# Swaps in a nanobody modelled against an ankyrin repeat protein

The target is ankyrin repeat domain-containing protein 36B-like isoform X1 from Hydractinia symbiolongicarpus.

Target sequence: MKLLLEVPGISLNRRDEDGKTPLYKAVEIRSNNAVKMLLQKGANLLMKARDRRNAFEYALQELGDNSIQMIKYLYNDCGMKDLRKERGKMTFVHLACLARRNIPVTKTLDMLLARENINATEGMGRTALMLATQTNRPDIVQLLLHHHADVMHLDMRLTTAKGYAEPDSEIYKMLDNAMLKVSRKKARAREMEKEVSEQLKKQQQKYKTSTKTVKTATGVEVKVKDPFGKHQNRILPTTTFFK

Starting nanobody, numbered sequentially: QVQLQESGGGLVQAGGSLRLSCAASGSLFWLYIIGWYRQAPGKEREFVAGINLADNTKYADSVKGRFTISRDNAKNTVYLQMNSLKPEDTAVYYCAVLLNGPLSGLLKAPQKNLYWGQGTQVTVSS

The two are predicted to dock like this:
């Protein structure tokens, strides 16, 4: 395996003074033809520049939706979608949520979220929702909520995404409302479980009253069938409740 | 483990300029909210400037228009450019990492949520 990485094309991966490969530079100037040519010749997409980003990570944060076709190509056709996900490391969803101010990434995020775990955590236990909140990106927060990001998740310091929002901000209100919806759903589910439990108890009590216990002359208790009872002491499992 | 090292302090005449640097080892600065604070002799440590993960900034009123916070992700360094310095700016300057919460947390965070550098002296003479 390692010997294949030493094939002709080593000059294709020569890094400049900023650690940028020709592939990184081709992405930087948005040249789709140069990107395809370099990758067809075996350029290494995984090499990182001094900014600690490879060419795909650069595209996610600096180009975003403005280069969505290049990003789709790199992700779907050049192996980025198949990379092994490392526990505790930033995912592509995290990285897209850290895109520079005013770089649109909602189309990019929609594509990534088809395969990537929206609730994955990085080394401090932060989700993408927490990062988008911390960087004050309402457009990203709204998208992540639309995709059902877990608003109740706690980072390693027991902080929710709302705890990363500026007080009384648009994002704070968005997250507070989303958390209330989760709480209301839980309260309704708990109430429905209580109702079902009470109905089962009443049904069980009804079957109890359908049998009578009679003492014999020797004091032995014997259950007899109530002639007005409909059921024995058995409950059918397929009963459907109408609301 | 993160270690923070401030540099660039020194003696400067009023009206002059200095650029402070805060370098970190071990972690990428662009993943955190970073603040500059200062402490004059006999006074409490006070907020000066902060920068978040997306380069949004916040300044104390006393330094607005004179100080600029910035960062260079390739060098893993945060800068404080201080222009039009006054004798009142004389202090030990500290960089700090905000471990969780929003940018405004630099003003309100409990000390346990801040991780401090060692400090660098700035002295502005009349």
């Amino acid at each position: 395996m390692k010997l294949l990485l030493e094939v002709p094309g080593i000059s294709l991966n020569r890094r400049d003074e900023d650690g940028k490969t020709p592939l990184y530079k081709a992405v930087e100037i948005r040249s789709n033809n140069a990107v395809k040519m370099l990758l067809q010749k075996g350029a290494n997409l995984l090499m990182k520049a001094r900014d600690r980003r490879n060419a795909f990570e650069y595209a996610l944060q600096e180009l975003g939706d403005n280069s969505i076709q290049m990003i789709k190509y790199l992700y779907n056709d050049c192996g980025m979608k198949d990379l092994r996900k490392e526990r505790g490391k930033m995912t592509f969803v995290h990285l897209a949520c850290l895109a520079r101010r005013n770089i649109p990434v909602t189309k990019t995020l929609d594509m990534l979220l088809a395969r990537e775990n929206i609730n994955a955590t990085e080394g401090m236990g932060r989700t993408a929702l927490m990062l988008a909140t911390q960087t004050n990106r309402p457009d990203i927060v709204q998208l992540l909520l639309h995709h059902h990001a877990d608003v109740m998740h706690l980072d390693m310091r027991l902080t929710t995404a709302k705890g990363y929002a500026e007080p009384d901000s648009e994002i704070y209100k968005m997250l507070d409302n989303a958390m209330l919806k989760v709480s209301r759903k839980k309260a309704r589910a708990r109430e429905m479980e209580k109702e079902v439990s009470e109905q089962l108890k009443k049904q069980q009590q009804k079957y109890k009253t359908s049998t009578k216990t009679v003492k014999t002359a020797t004091g032995v208790e014997v259950k007899v069938k109530d002639p007005f009872g409909k059921h024995q002491n058995r409950i059918l499992p397929t009963t459907t409740f109408f609301k | 483990q993160v270690q923070l090292q401030e540099s660039g302090g020194g003696l400067v005449q009023a009206g002059g300029s200095l650029r402070l640097s805060c370098a970190a080892s071990g972690s990428l600065f662009w993943l955190y909210i970073i603040g500059w604070y200062r402490q004059a002799p006999g006074k409490e440590r006070e907020f000066v400037a902060g920068i978040n993960l997306a380069d949004n900034t916040k300044y104390a009123d006393s330094v607005k228009g004179r100080f600029t916070i910035s960062r260079d992700n390739a060098k893993n360094t945060v800068y404080l450019q201080m222009n039009s310095l006054k004798p009142e700016d004389t202090a030990v300057y500290y960089c700090a990492v905000l471990l969780n919460g929003p940018l405004s947390g630099l003003l309100k965070a409990p000390q346990k949520n801040l991780y401090w550098g060692q400090g660098t002296q700035v002295t502005v003479s009349s």

All structures and effects are computed rather than measured, with each effect taken from a comparison of scored, predicted interfaces.

## W30D

The predicted effect of W30D, in the binder's CDR1, is negative. Trp30 packs against target Leu98, whereas Asp30 only grazes target Arg52. Binder Asn76 and Asn113 gain hydrogen bonds to target Arg52 and Arg157, respectively, but these apparently do not repay the lost hydrophobic contact in this setting. The starting design stays.

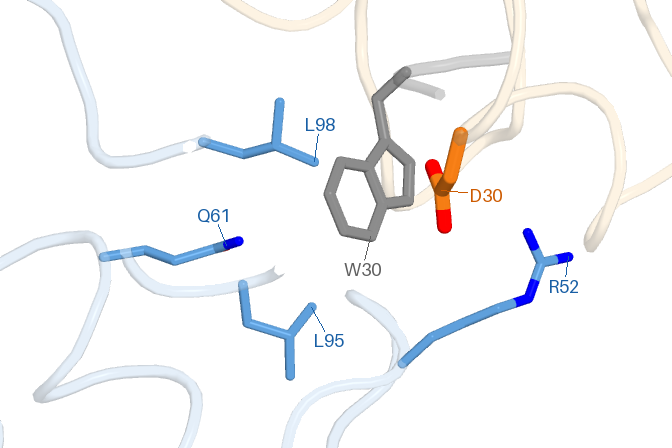
W30D, with the old side chain in gray, the new one in orange and target Arg52, Gln61, Leu95 and Leu98 in blue. Each close-up shows one of several predicted models, with close polar atoms joined by dashes; only those that persist from model to model count as bonds in the text.

## Q111N

Q111N, in CDR3, is predicted to improve binding over the starting design. Neither Gln111 nor the shorter Asn111 holds a steady contact with the target, so the contacts do not explain the gain. This variant becomes the best design so far.

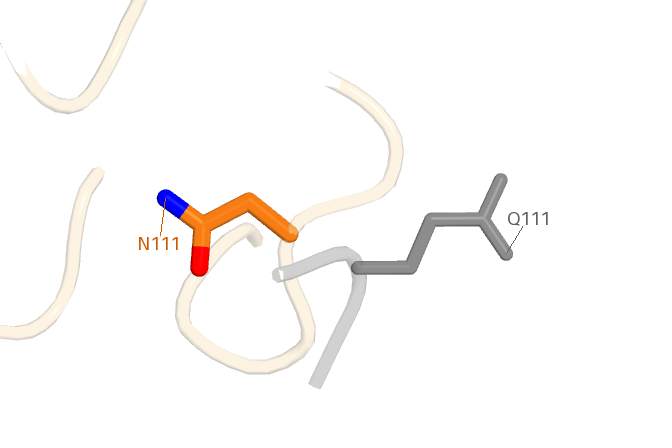
Q111N, with the old binder laid onto the new pose and no target residue close enough to draw.

## Y32F and N100L

With Y32F in CDR1 and N100L in CDR3, predicted affinity decreases sharply, and the variant cannot be placed confidently on the target. Before the swaps, binder Tyr32 rests against target Met124, while binder Asn100 lies against target Arg157 and Tyr164 and hydrogen-bonds to Thr159. Phenylalanine lacks the hydroxyl and leucine the side-chain amide. Either loss could matter, and neither swap is kept.

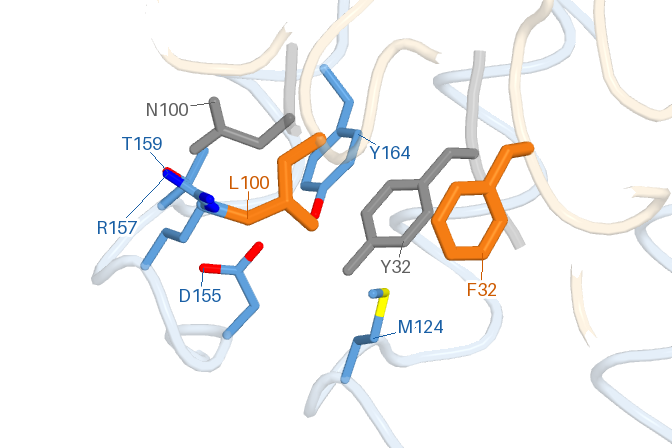
N100L and Y32F, with target Met124, Asp155, Arg157, Thr159 and Tyr164.

## N100R

N100R alone is predicted to bind far worse than the best design so far, and no reliable pose emerges. Binder Asn100 fits a compact, neutral amide among target Arg157, Thr159 and Tyr164. A long, positive side chain plausibly suits this spot poorly, given its bulk and the neighboring target arginine. Asn100 stays.

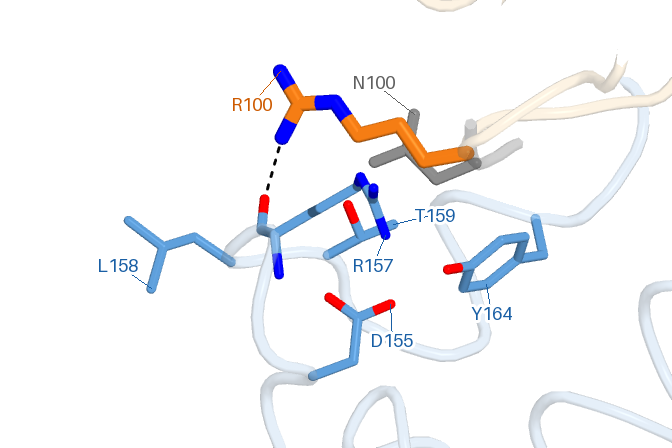
N100R, with target Asp155, Arg157, Leu158, Thr159 and Tyr164.

## N52D

Predicted affinity increases with N52D, in CDR2. Binder Asn52 only brushes target Gln134 and Thr135, but Asp52 settles against Thr135. Binder Asn56 also gains a hydrogen bond to the Thr135 backbone, while binder Leu103 loses its backbone hydrogen bond to target Glu166. The swap adds charge with little change in size and may seat CDR2 more snugly. It is carried forward with Q111N.

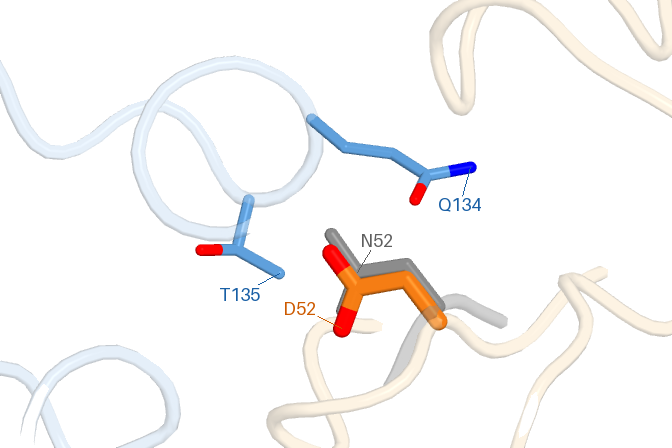
N52D, with target Gln134 and Thr135.

## D52Y

D52Y, at the same position, is inferior by the score. Binder Tyr52 finds no lasting contact in place of the aspartate's packing on target Thr135, and the pose shifts. Binder Leu53 now meets Thr135, binder Ala54 moves from Thr135 to target Arg100, and binder Trp30 reaches target Gln61. Meanwhile, binder Leu31 loses its backbone hydrogen bond to target Arg126, and binder Tyr32 leaves target Met124. The ring seems too large for the original seating, and Asp52 is retained.

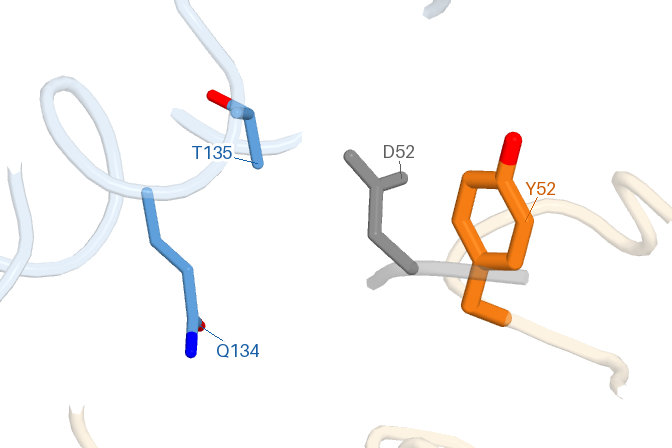
D52Y, with target Gln134 and Thr135.

## D55E

Lengthening another CDR2 acid through D55E is predicted to impair binding. Binder Asp55 lies against target Arg100 and forms a salt bridge with it, whereas Glu55 hardly reaches that residue. Since the charge is unchanged, the extra methylene probably puts the carboxylate out of position. The best design so far keeps Asp55.

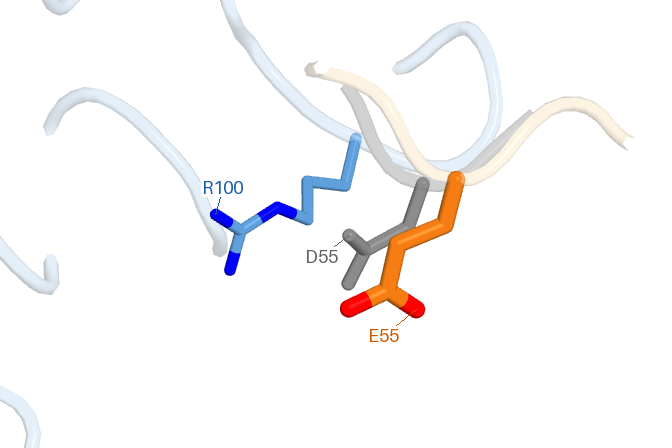
D55E, with target Arg100.

## A54F

A54F, also in CDR2, has a strongly negative predicted effect and leaves the binder without a dependable pose. The methyl group of binder Ala54 nestles against target Leu98 and Thr135, both in helices. Phenylalanine is also hydrophobic, but this site probably has no room for a ring. The swap is dropped.

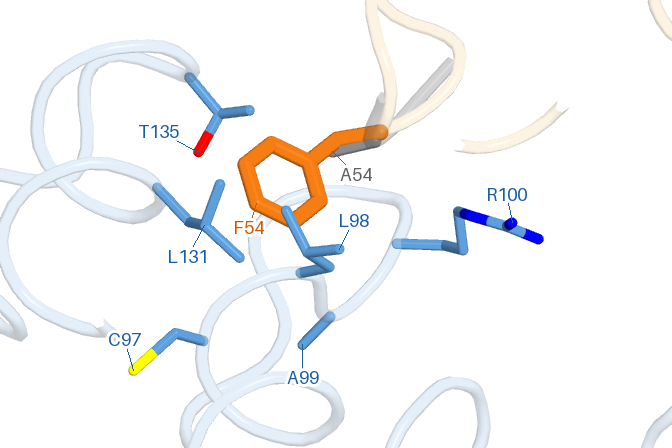
A54F, with the variant laid onto the earlier design's pose near target Cys97, Leu98, Ala99, Arg100, Leu131 and Thr135.

## L99F and N100R

The CDR3 pair L99F and N100R is predicted to bind worse than the best design so far. Binder Phe99 packs against target Arg157, as Leu99 does. The binder's new Arg100 preserves the hydrogen bond to target Thr159 but loses the asparagine's contact with target Tyr164, while binder Leu53 gains one with target Gln134.

The decline is milder than with N100R alone, but N52D has been added since, so L99F cannot be credited with the difference. Neither swap is kept.

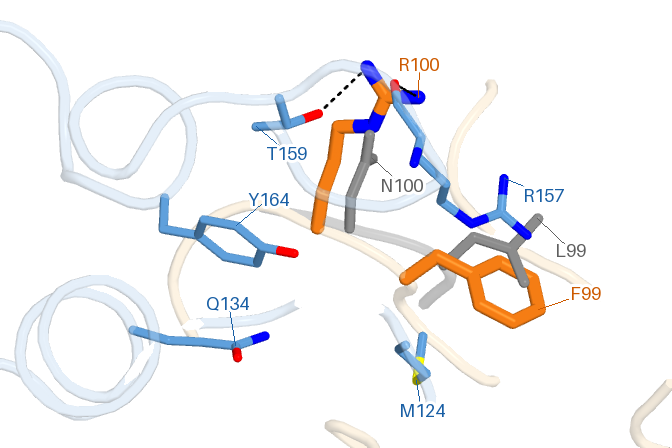
N100R and L99F, with target Met124, Gln134, Arg157, Thr159 and Tyr164.

## W30D and P110N

Combining W30D in CDR1 with P110N in CDR3 gives a positive predicted effect. In the best design so far, binder Trp30 lies against target Arg52 rather than Leu98, and Asp30 turns that contact into a salt bridge. Binder position 110 has no steady target contact as either proline or asparagine. New hydrogen bonds join binder Asn76 to target Arg52 and binder Asn100 to target Asp155. Binder Leu31 gains packing on target Gly123, and binder Asn56 gives up its bond to the target Thr135 backbone.

W30D alone is unfavorable in the starting design, where it forms no salt bridge, so its value may depend on the surrounding sequence. The gain cannot be assigned to either swap separately. Both are carried forward, joining N52D and Q111N.

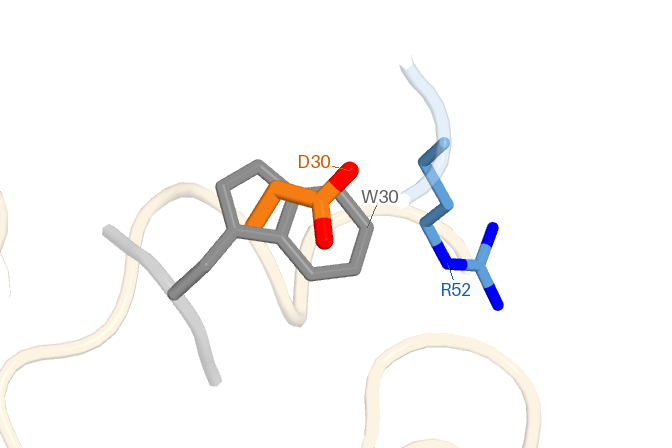
W30D, with target Arg52.

## L103T

L103T, in CDR3, is predicted to impair binding severely. Binder Thr103 keeps the backbone hydrogen bond to target Glu166 that Leu103 has by now regained, and adds a bond to the target Gln134 backbone. However, binder Asp55 loses its packing on target Arg100, binder Asn100 its bond to target Asp155, and binder Pro102 its contact with target Ala165. The polar, branched side chain may pull the loop out of its preferred arrangement. Leu103 stays.

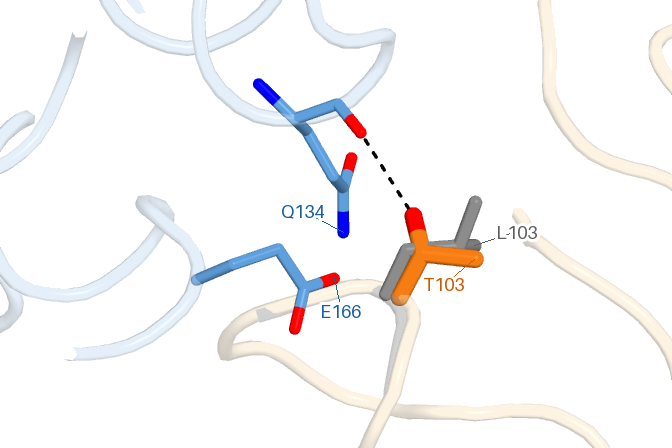
L103T, with target Gln134 and Glu166.

## L53I and G101V

The variant with L53I in CDR2 and G101V in CDR3 is far inferior by the score, and its placement is uncertain. Beforehand, binder Leu53 packs against target Leu98, and the backbone of binder Gly101 hydrogen-bonds to target Gln134. Both swaps introduce branching next to the backbone, which could crowd the interface or strain the loops. Their effects cannot be separated, and both are discarded.

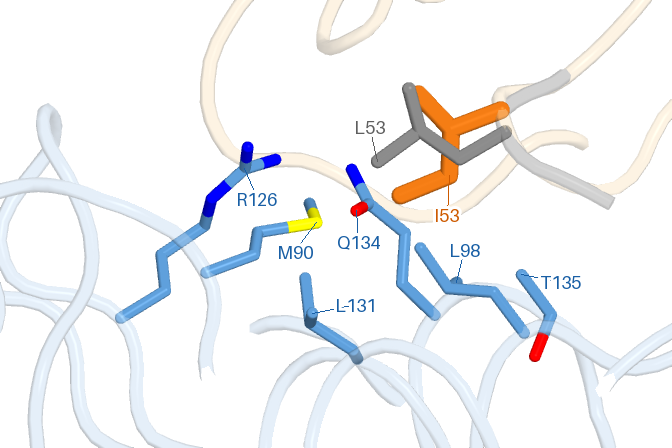
L53I, with target Met90, Leu98, Arg126, Leu131, Gln134 and Thr135.

## P102I

Predicted affinity decreases with P102I, in CDR3. Binder Pro102 lies along target Tyr164, Ala165 and Glu166, and Ile102 trades Ala165 for Gln134. Binder Asn100 now hydrogen-bonds to Tyr164 instead of packing against it and loses its bond to target Asp155. Binder Leu99 leaves target Arg157, although binder Asn56 recovers its bond to the target Thr135 backbone. Proline's rigid ring may hold the neighboring residues in register, and it is retained.

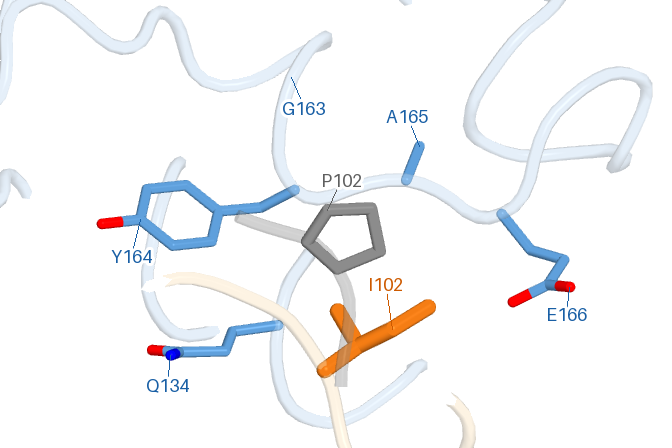
P102I, with target Gln134, Gly163, Tyr164, Ala165 and Glu166.

## P102F and L103D

Together, the CDR3 swaps P102F and L103D are predicted to bind much worse, with no trustworthy pose. Phenylalanine replaces the compact proline lying along target Tyr164 to Glu166. Aspartate adds a negative charge at a position whose backbone bonds to the likewise negative Glu166. Crowding and repulsion are both plausible, though neither is isolated here. The best design so far is unchanged.

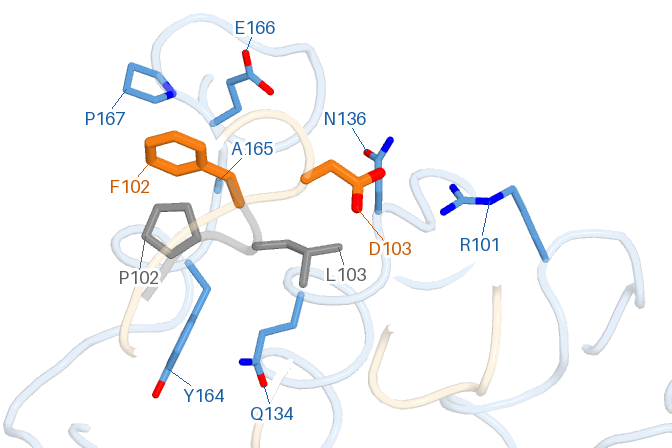
P102F and L103D, with target Arg101, Gln134, Asn136, Tyr164, Ala165, Glu166 and Pro167.

## Y32G and G101L

For Y32G in CDR1 with G101L in CDR3, the predicted effect is strongly negative. Binder Gly32 has no side chain to replace the tyrosine's contact with target Met124, and neighboring Leu31 comes away from target Met90 and Gly123. Binder Leu101 keeps the backbone hydrogen bond to target Gln134, so that bond does not require glycine. Binder Asn100 gains a hydrogen bond to target Arg157, but binder Leu103 loses its bond to target Glu166. Both loops appear disturbed, and either swap could be responsible. Neither is kept.

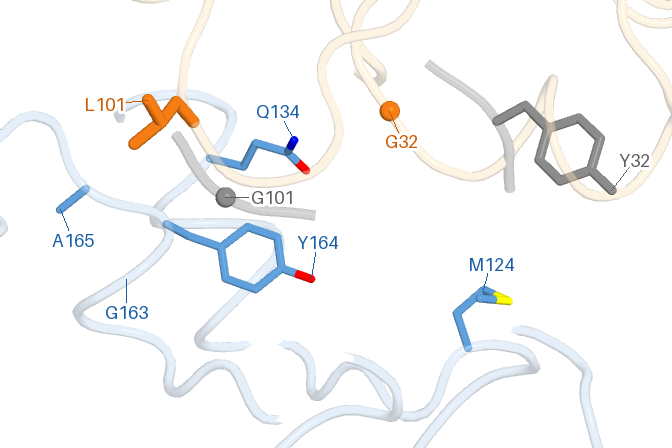
G101L and Y32G, with target Met124, Gln134, Gly163, Tyr164 and Ala165.

## D30S and A54N

D30S in CDR1 and A54N in CDR2 lower predicted affinity greatly. Binder Ser30 has no lasting contact to replace the salt bridge with target Arg52. Binder Asn54 hydrogen-bonds to the backbone of target Arg101, but no longer packs against target Leu98 and Thr135. Binder Leu31 also loses contact with target Met90, Gly123 and Met124. The new bond seems a poor exchange for these losses, although each swap's share is unknown. Both are dropped.

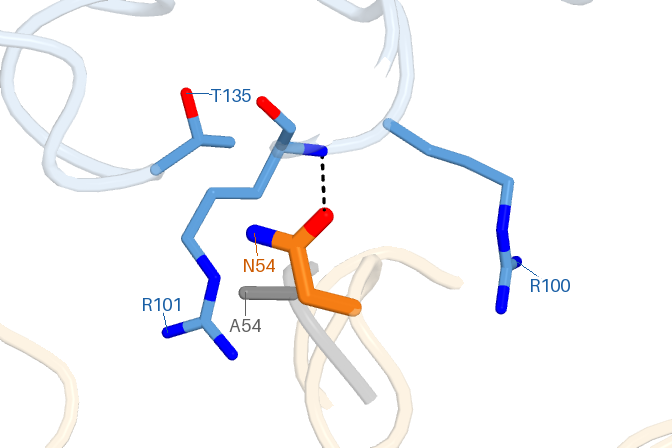
A54N, with the old binder laid onto the new pose near target Arg100, Arg101 and Thr135.

## Final design

The best design overall carries W30D, N52D, P110N and Q111N. It is predicted to bind far better than the starting design, and its interface is modelled with confidence.

Final sequence: QVQLQESGGGLVQAGGSLRLSCAASGSLFDLYIIGWYRQAPGKEREFVAGIDLADNTKYADSVKGRFTISRDNAKNTVYLQMNSLKPEDTAVYYCAVLLNGPLSGLLKANNKNLYWGQGTQVTVSS

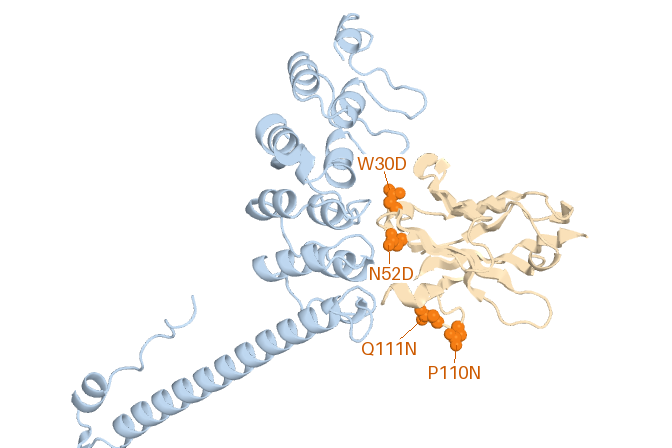
The final complex, with the target in pale blue, the binder in pale orange and the side chains that differ from the start as orange spheres.

## What the predictions favor against this target

The predictions favor short acids facing the target's arginines: binder Asp55 at target Arg100 and, in this sequence context, binder Asp30 at target Arg52. The framework adds support, with Asp72 and Ala74 meeting target Arg50, and Asn73 and Asn76 bonding to target Arg52.

Close packing comes from binder Leu31 and Tyr32 around target Met124, binder Ile33 on target Gln134, and binder Leu53 and Ala54 on target Leu98. Near target Thr135, the predictions prefer small binder side chains, aspartate at 52 and alanine at 54.

In CDR3, they favor keeping Leu99 through Ser104 intact. Leu99 rests on target Arg157, the compact amide of Asn100 bonds to target Asp155 and Thr159, and the Gly101 backbone bonds to target Gln134. Pro102 lies along target Tyr164 to Glu166, and Leu103 and Ser104 bond to Glu166.

The predictions disfavor aromatic rings at binder positions 52 and 54, a longer acid at 55, arginine at 100, and replacing Pro102 or Leu103. An added hydrogen bond is no assurance of better predicted binding when existing packing is lost.